Researcher: The binder covers a mostly helical surface of a Bacillus tail assembly chaperone, where methionines, leucines and valines lie among charged side chains.

The target sequence is: MFFEIEGKEYELKLTYKAISEINKKYKGGAQEIVSVAMLGDLEIFEDAIYYGLLHTEQGFTREKIQDALEKLMEKQVLTQEYIKKVIQEVITDHFFYQATAQKMKAKMLQKVEKENPDSKEMMEELLA

The starting minibinder, 63 residues long, is: MEDLEELRKKFSPSTTKAFLDVFEVIEEFIEEAPEEYKPSYRRNNERFKKELIKRALRIARRR

Computed backbone of the complex, before any changes:
Amino acid sequence: MFFEIEGKEYELKLTYKAISEINKKYKGGAQEIVSVAMLGDLEIFEDAIYYGLLHTEQGFTREKIQDALEKLMEKQVLTQEYIKKVIQEVITDHFFYQATAQKMKAKMLQKVEKENPDSKEMMEELLA
Amino acid sequence: MEDLEELRKKFSPSTTKAFLDVFEVIEEFIEEAPEEYKPSYRRNNERFKKELIKRALRIARRR
Repeated sequence: MFFEIEGKEYELKLTYKAISEINKKYKGGAQEIVSVAMLGDLEIFEDAIYYGLLHTEQGFTREKIQDALEKLMEKQVLTQEYIKKVIQEVITDHFFYQATAQKMKAKMLQKVEKENPDSKEMMEELLA
Repeated sequence: MEDLEELRKKFSPSTTKAFLDVFEVIEEFIEEAPEEYKPSYRRNNERFKKELIKRALRIARRR
């Protein structure tokens, strides 16, 4: 996915270097990062953007990213749906984290389906 | 745990059981983590539990 900052659009993607930095911040590794990503709070959202821009080598600061986010807020683009989409496409769907995310969700849904099958569809929506 | 009590007041026993199933899986993942990471996992997972309940309450209001 693409993110506009300082008048240009850049692809958000995690390189090996970016993943190494995220893993230093979240000491629980992939399991912690996936868990935090499922929360959808603003810290992991900004991390997805910050680390997703590292490959551009433009040196964007957190402050410059927050300035760009204020513009999205003014345009009413910065919705909870947008935040979840960014986290999902940059972090959760990344091959490095995807296996952990799928394992956790599958185990949760398998238990729900076994013990309360009528609730599986609702829980799939809540865990998305 | 007060959020779970509110869930039980607003949802059926089967819906409440589905949340307990999910929470139990989360606890299993925490138990498998290295000891030094468990406090961070527990803190984040308590926030996750509250968020999941909030999402369920929002869905219930749409109906």

Modeller: All structures and binding effects here are computed, and none is measured. Each design mutates the parent, meaning the best binder so far, and is compared with it.

Researcher: Binder Lys17 forms a salt bridge with target Glu115, Tyr37 lies against target Lys27 and Gly28, and Asn45 grazes target Ser35. With p.Lys17Asn + p.Tyr37Ser + p.Asn45Ser, is binding tightened or loosened?

Modeller: Tightened, by prediction, so this becomes the parent. Ser37 keeps a hydrogen bond to the backbone of target Lys27, while Asn17 and Ser45 make little contact. New hydrogen bonds from binder Ser14 and Thr15 to target Ser119 may help, but no single mutation can take the credit.

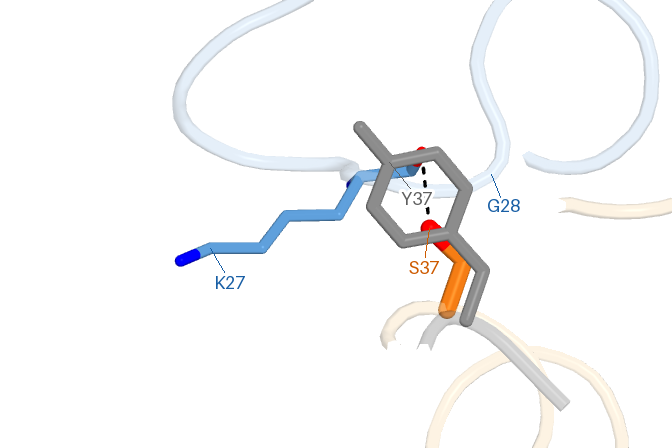
p.Tyr37Ser is shown beside target Lys27 and Gly28, with the old side chain gray, the new one orange and target residues blue. Dashes in these pictures mark polar contacts in a single prediction; the text follows the consensus of the predictions, so the two can differ.

Researcher: Ile26 in binder helix 2 touches target Met108, and Arg47 in helix 3 touches target Leu39. How would p.Ile26Val + p.Arg47Thr fare?

Modeller: Likely worse than the parent. Val26 meets target Leu39 instead of Met108, and Thr47 hardly reaches the target. Shortening both side chains may leave the interface underfilled.

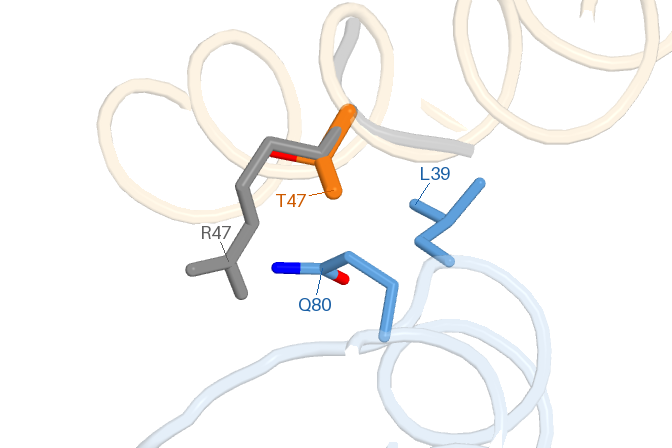
p.Arg47Thr appears near target Leu39 and Gln80, with the old binder laid onto the new pose.

Researcher: Binder Asn44 hydrogen-bonds to target Glu32 and touches Val36, while Ile26 still meets target Met108. Does p.Ile26Met + p.Asn44Ser reduce the binder's hold?

Modeller: No, the predicted hold becomes firmer, and both mutations carry forward. Met26 reaches target Ser35 as well as Met108, and Ser44 keeps the hydrogen bond. The longer, flexible methionine may fill the space better, though its effect is not isolated.

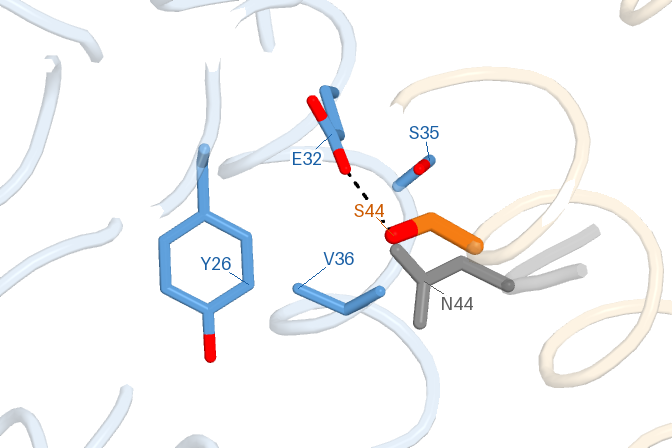
p.Asn44Ser is shown with target Glu32, Ser35 and Val36.

Researcher: Binder Ala18 rests on target Val112, and Ser40 contacts target Lys27 and Glu32. Say we introduce p.Ala18Lys + p.Ser40Thr. Gain, loss or no real change?

Modeller: A large predicted loss, with no reliable placement of the binder. Lysine may be too long and charged for the alanine's nonpolar site, but threonine could contribute.

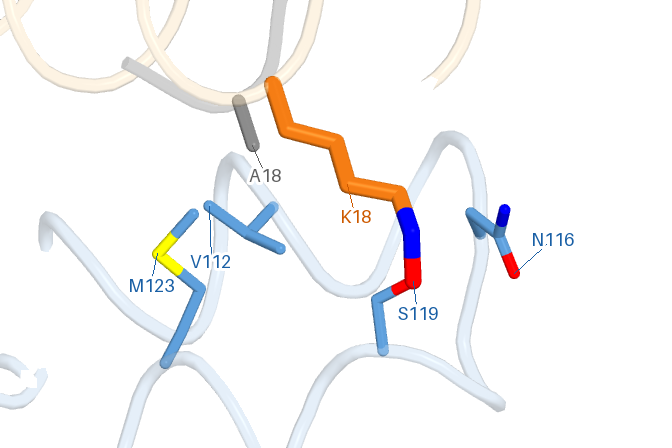
p.Ala18Lys is shown among target Val112, Asn116, Ser119 and Met123.

Researcher: Binder Ser14 hydrogen-bonds to target Ser119. Does p.Ser14Asn tighten or loosen binding?

Modeller: Seemingly neither, as modelled, so the parent stays. Asn14 only brushes target Asn116 and Ser119, and binder Thr15 loses its bonds to that serine, suggesting these bonds are dispensable.

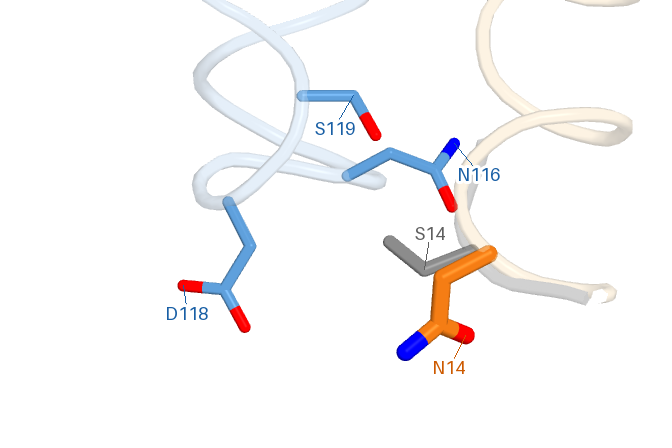
p.Ser14Asn appears beside target Asn116, Asp118 and Ser119.

Researcher: Binder Val22 sits against target Met108 and Met123. Were the binder to carry p.Val22Tyr, how would it fare?

Modeller: Likely far worse than the parent. No dependable bound arrangement emerges. The bulky ring probably cannot fit where a compact valine nestles against two methionines.

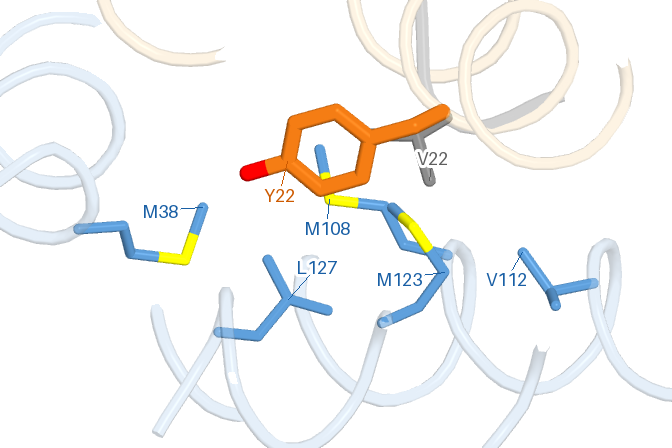
p.Val22Tyr is shown among target Met38, Met108, Val112 and Met123.

Researcher: Binder Ala18 touches target Val112, and Phe19 lies on target Met123 and Leu126. Does p.Ala18His + p.Phe19Met weaken the hold?

Modeller: Yes, the predicted hold is greatly reduced, and the binder's position is uncertain. Crowding at position 18 would fit both histidine and lysine, but neither is tested alone, and losing the phenylalanine ring may also matter.

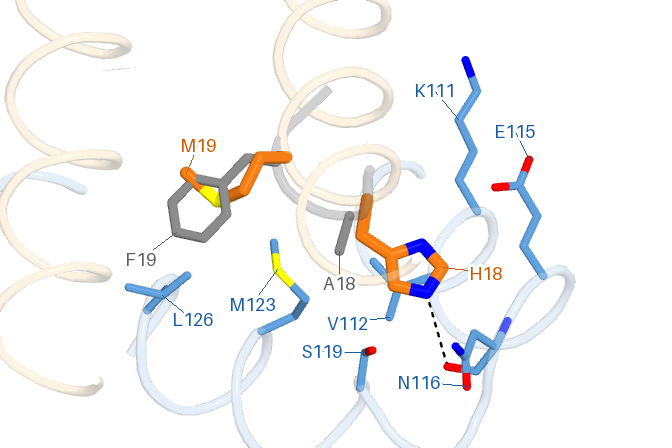
p.Ala18His + p.Phe19Met is shown with target Val112, Met123 and Leu126.

Researcher: Phe48 in binder helix 3 contacts target Met38, Leu39, Met108 and Leu127. Is p.Phe48Ala a gain, a loss or no real change?

Modeller: A predicted gain, making this the parent. Ala48 meets target Val36, Leu39 and Asp41. Binder Phe19, Met26 and Phe29 gain contacts with target Met122, Leu39 and Met108, respectively. Removing the ring may let the helices settle differently, with other side chains taking over the packing.

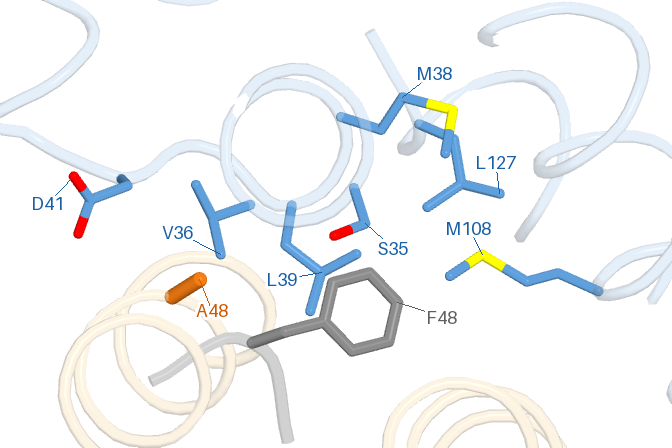
p.Phe48Ala appears among target Val36, Met38, Leu39, Asp41 and Met108.

Researcher: Binder Phe29 lies against target Met104, Lys107 and Met108. With p.Phe29Tyr, is binding tighter or looser?

Modeller: Neither, by prediction, and it is not kept. Tyr29 trades target Met108 for Gln31. The position seems close enough to polar surroundings to accept a hydroxyl.

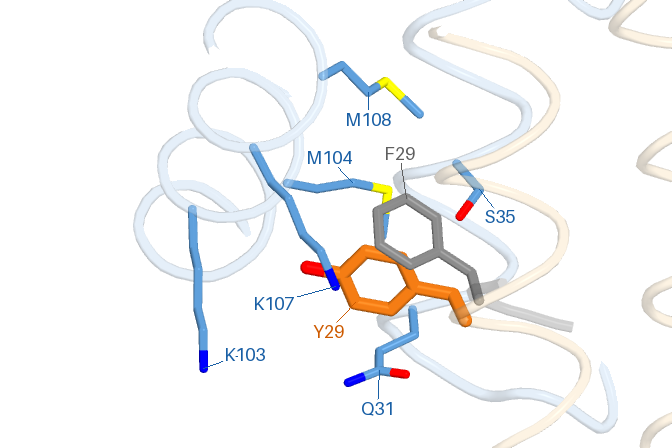
p.Phe29Tyr is shown with target Gln31, Met104, Lys107 and Met108.

Researcher: Binder Tyr41 touches target Glu32 and hydrogen-bonds to Ser35, while Arg47 forms salt bridges with target Asp41 and Glu43. How would p.Tyr41Arg + p.Arg47Met compare with the parent?

Modeller: Likely far worse. Arg41 turns to target Gly28 and Gln31, and Met47 touches target Leu39. Neutral methionine cannot pair with the two acids, a plausible cost, though replacing the tyrosine may share the blame.

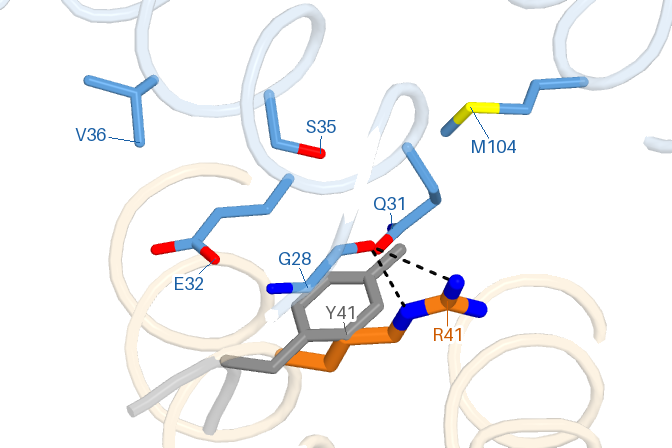
p.Tyr41Arg appears near target Gly28, Gln31, Glu32 and Ser35.

Researcher: Binder Glu51 rests against target Gly40 and Leu42. Does p.Glu51Leu reduce the hold?

Modeller: Yes, the modelled hold is reduced. Leu51 shifts to target Leu39 and Asp41, while binder Met26 and Phe29 lose some packing. Leucine's particular shape may disturb the fit nearby.

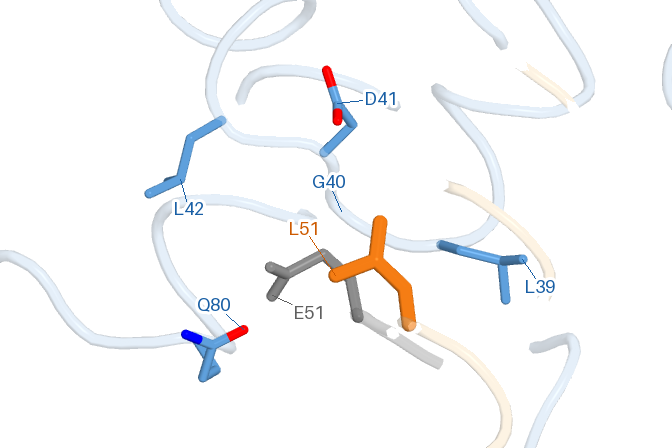
p.Glu51Leu is shown beside target Leu39, Gly40, Asp41 and Leu42.

Researcher: Besides those Glu51 contacts, binder Glu36 grazes target Lys27, and Arg62 pairs with target Glu81. Say we make p.Glu36Phe + p.Glu51Val + p.Arg62Pro. Gain, loss or no real change?

Modeller: No real change is predicted, so the parent stands. Phe36 and Val51 only skim the target, and Pro62 has no lasting contact. Apparently neither the terminal salt bridge nor a charge at position 51 is essential, although effects could cancel.

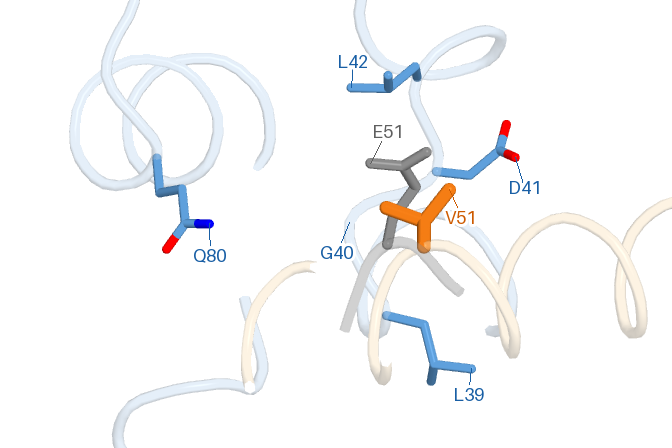
p.Glu51Val appears near target Leu39, Gly40 and Leu42.

Researcher: Binder Thr15 hydrogen-bonds to target Ser119 and touches Met122. Does p.Thr15Asn tighten or loosen binding?

Modeller: Seemingly neither in the prediction, and threonine stays. Asn15 makes the same contacts, so either small polar side chain appears to serve.

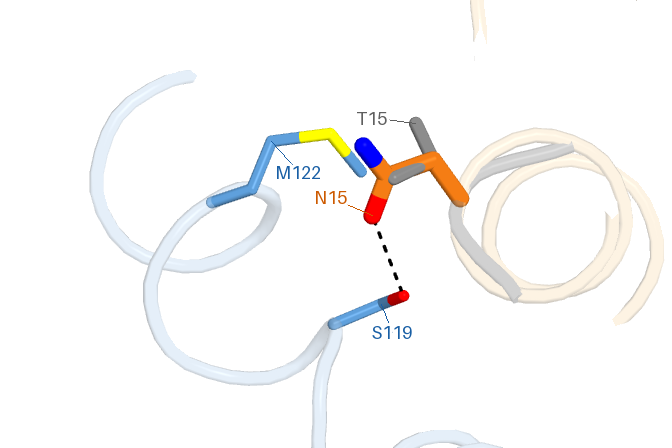
p.Thr15Asn is shown with target Ser119 and Met122.

Researcher: Binder Ser37 touches target Lys27. How would the reversion p.Ser37Tyr fare?

Modeller: Likely on par with the parent, which is retained. Tyr37 regains target Gly28, but binder Met26 and Phe29 lose target Met108, perhaps an even trade.

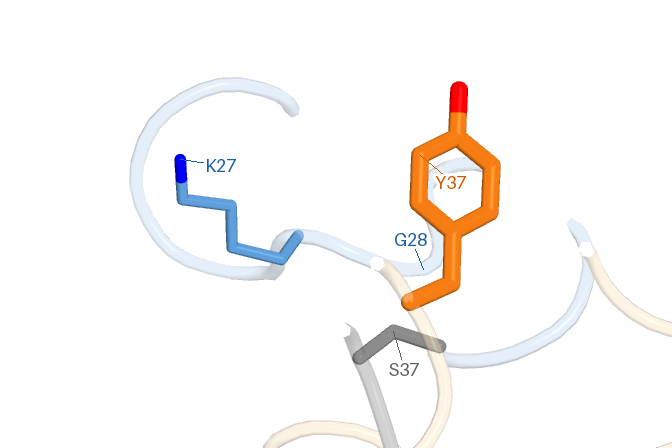
p.Ser37Tyr appears beside target Lys27 and Gly28.

Researcher: Glu2 in binder helix 1 has no lasting target contact, and Ala48 meets target Val36, Leu39 and Asp41. Does p.Glu2Pro + p.Ala48Phe weaken the hold?

Modeller: No, the computed hold is about the same, and neither is kept. Phe48 recovers its old contacts, while the packing gained with alanine disappears. The contacts do not explain why this fails to undo the earlier gain, and the accompanying proline clouds the comparison.

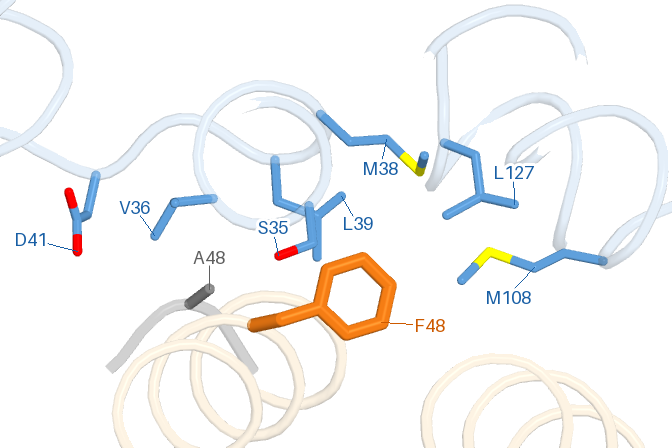
p.Ala48Phe is shown among target Met38, Leu39, Met108 and Leu127.

Researcher: Ser12 sits in a binder loop, with no consistent target partner. Is p.Ser12Pro a gain, a loss or no real change?

Modeller: No real change is expected, so serine remains. Pro12 also lacks a partner, and the loop seems to tolerate its rigidity.

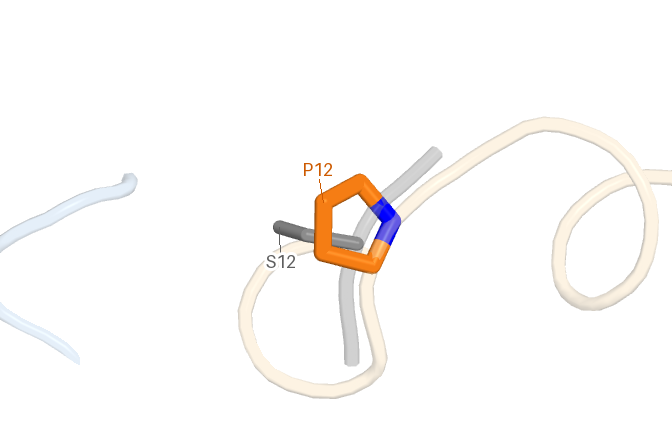
p.Ser12Pro is shown with no target residue close enough to draw.

Researcher: Binder Phe19 contacts target Met122, Met123 and Leu126, and Ser44 bonds to target Glu32. Binder Leu52 touches target Leu39, Leu126 and Leu127, with a backbone hydrogen bond to the first. With p.Phe19Met + p.Ser44Ile + p.Leu52Tyr, is binding tightened or loosened?

Modeller: Greatly loosened, by prediction. Met19 keeps only target Met123, Ile44 replaces its hydrogen bond with packing, and Tyr52 loses target Leu39. Any of these could hurt. Both designs with Met19 fare badly, but neither isolates it.

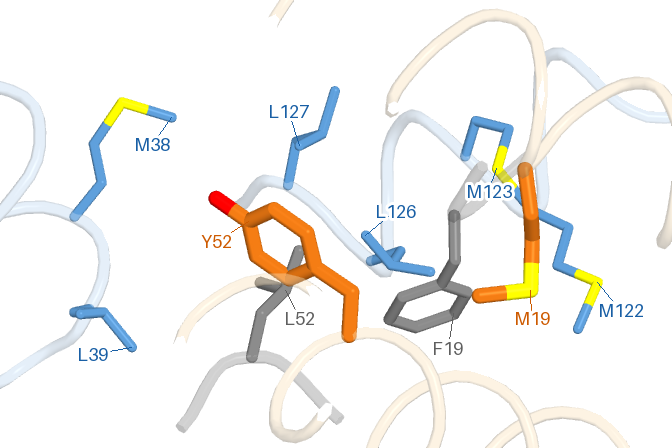
p.Leu52Tyr + p.Phe19Met is shown with target Leu39, Met122, Met123, Leu126 and Leu127.

Researcher: Which design comes out best overall?

Modeller: The one carrying p.Lys17Asn + p.Ile26Met + p.Tyr37Ser + p.Asn44Ser + p.Asn45Ser + p.Phe48Ala. It is predicted to bind far better than the start, with a confidently modelled interface.

Its sequence is: MEDLEELRKKFSPSTTNAFLDVFEVMEEFIEEAPEESKPSYRRSSERAKKELIKRALRIARRR

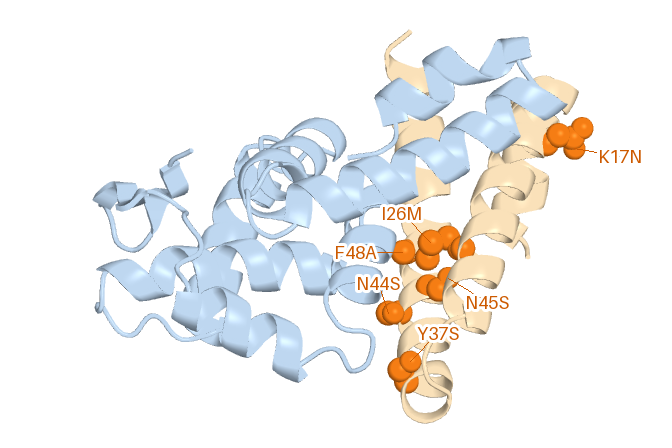
The final complex shows the target in pale blue and the binder in pale orange, with side chains that differ from the start as orange spheres.

Researcher: What does this target want from a binder?

Modeller: The predictions favor a closely fitted nonpolar face on binder helix 2. Small Ala18 sits on target Val112, compact Val22 on target Met108 and Met123, and flexible Met26 reaches target Leu39 and Met108. Aromatic rings at binder positions 19 and 29 cover methionines at either end.

On helix 3, they favor Ala48 and Leu52 against target Leu39, though alanine's advantage may depend on context. The best design surrounds this core with polar partners: binder Tyr41 and Ser44 hydrogen-bond to target Ser35 and Glu32, and binder Arg47 pairs with target Asp41 and Glu43. Glutamates on helix 2 also meet target Lys107 and Lys111, but no mutation tests them.

Binder positions 12, 14, 15 and 37 appear tolerant. The predictions argue most directly against a bulky ring at 22 and leucine at 51. Less certainly, because those mutations come in combinations, they argue against enlarging 18 or 52, removing the ring at 19 or 41, and losing the positive charge at 47.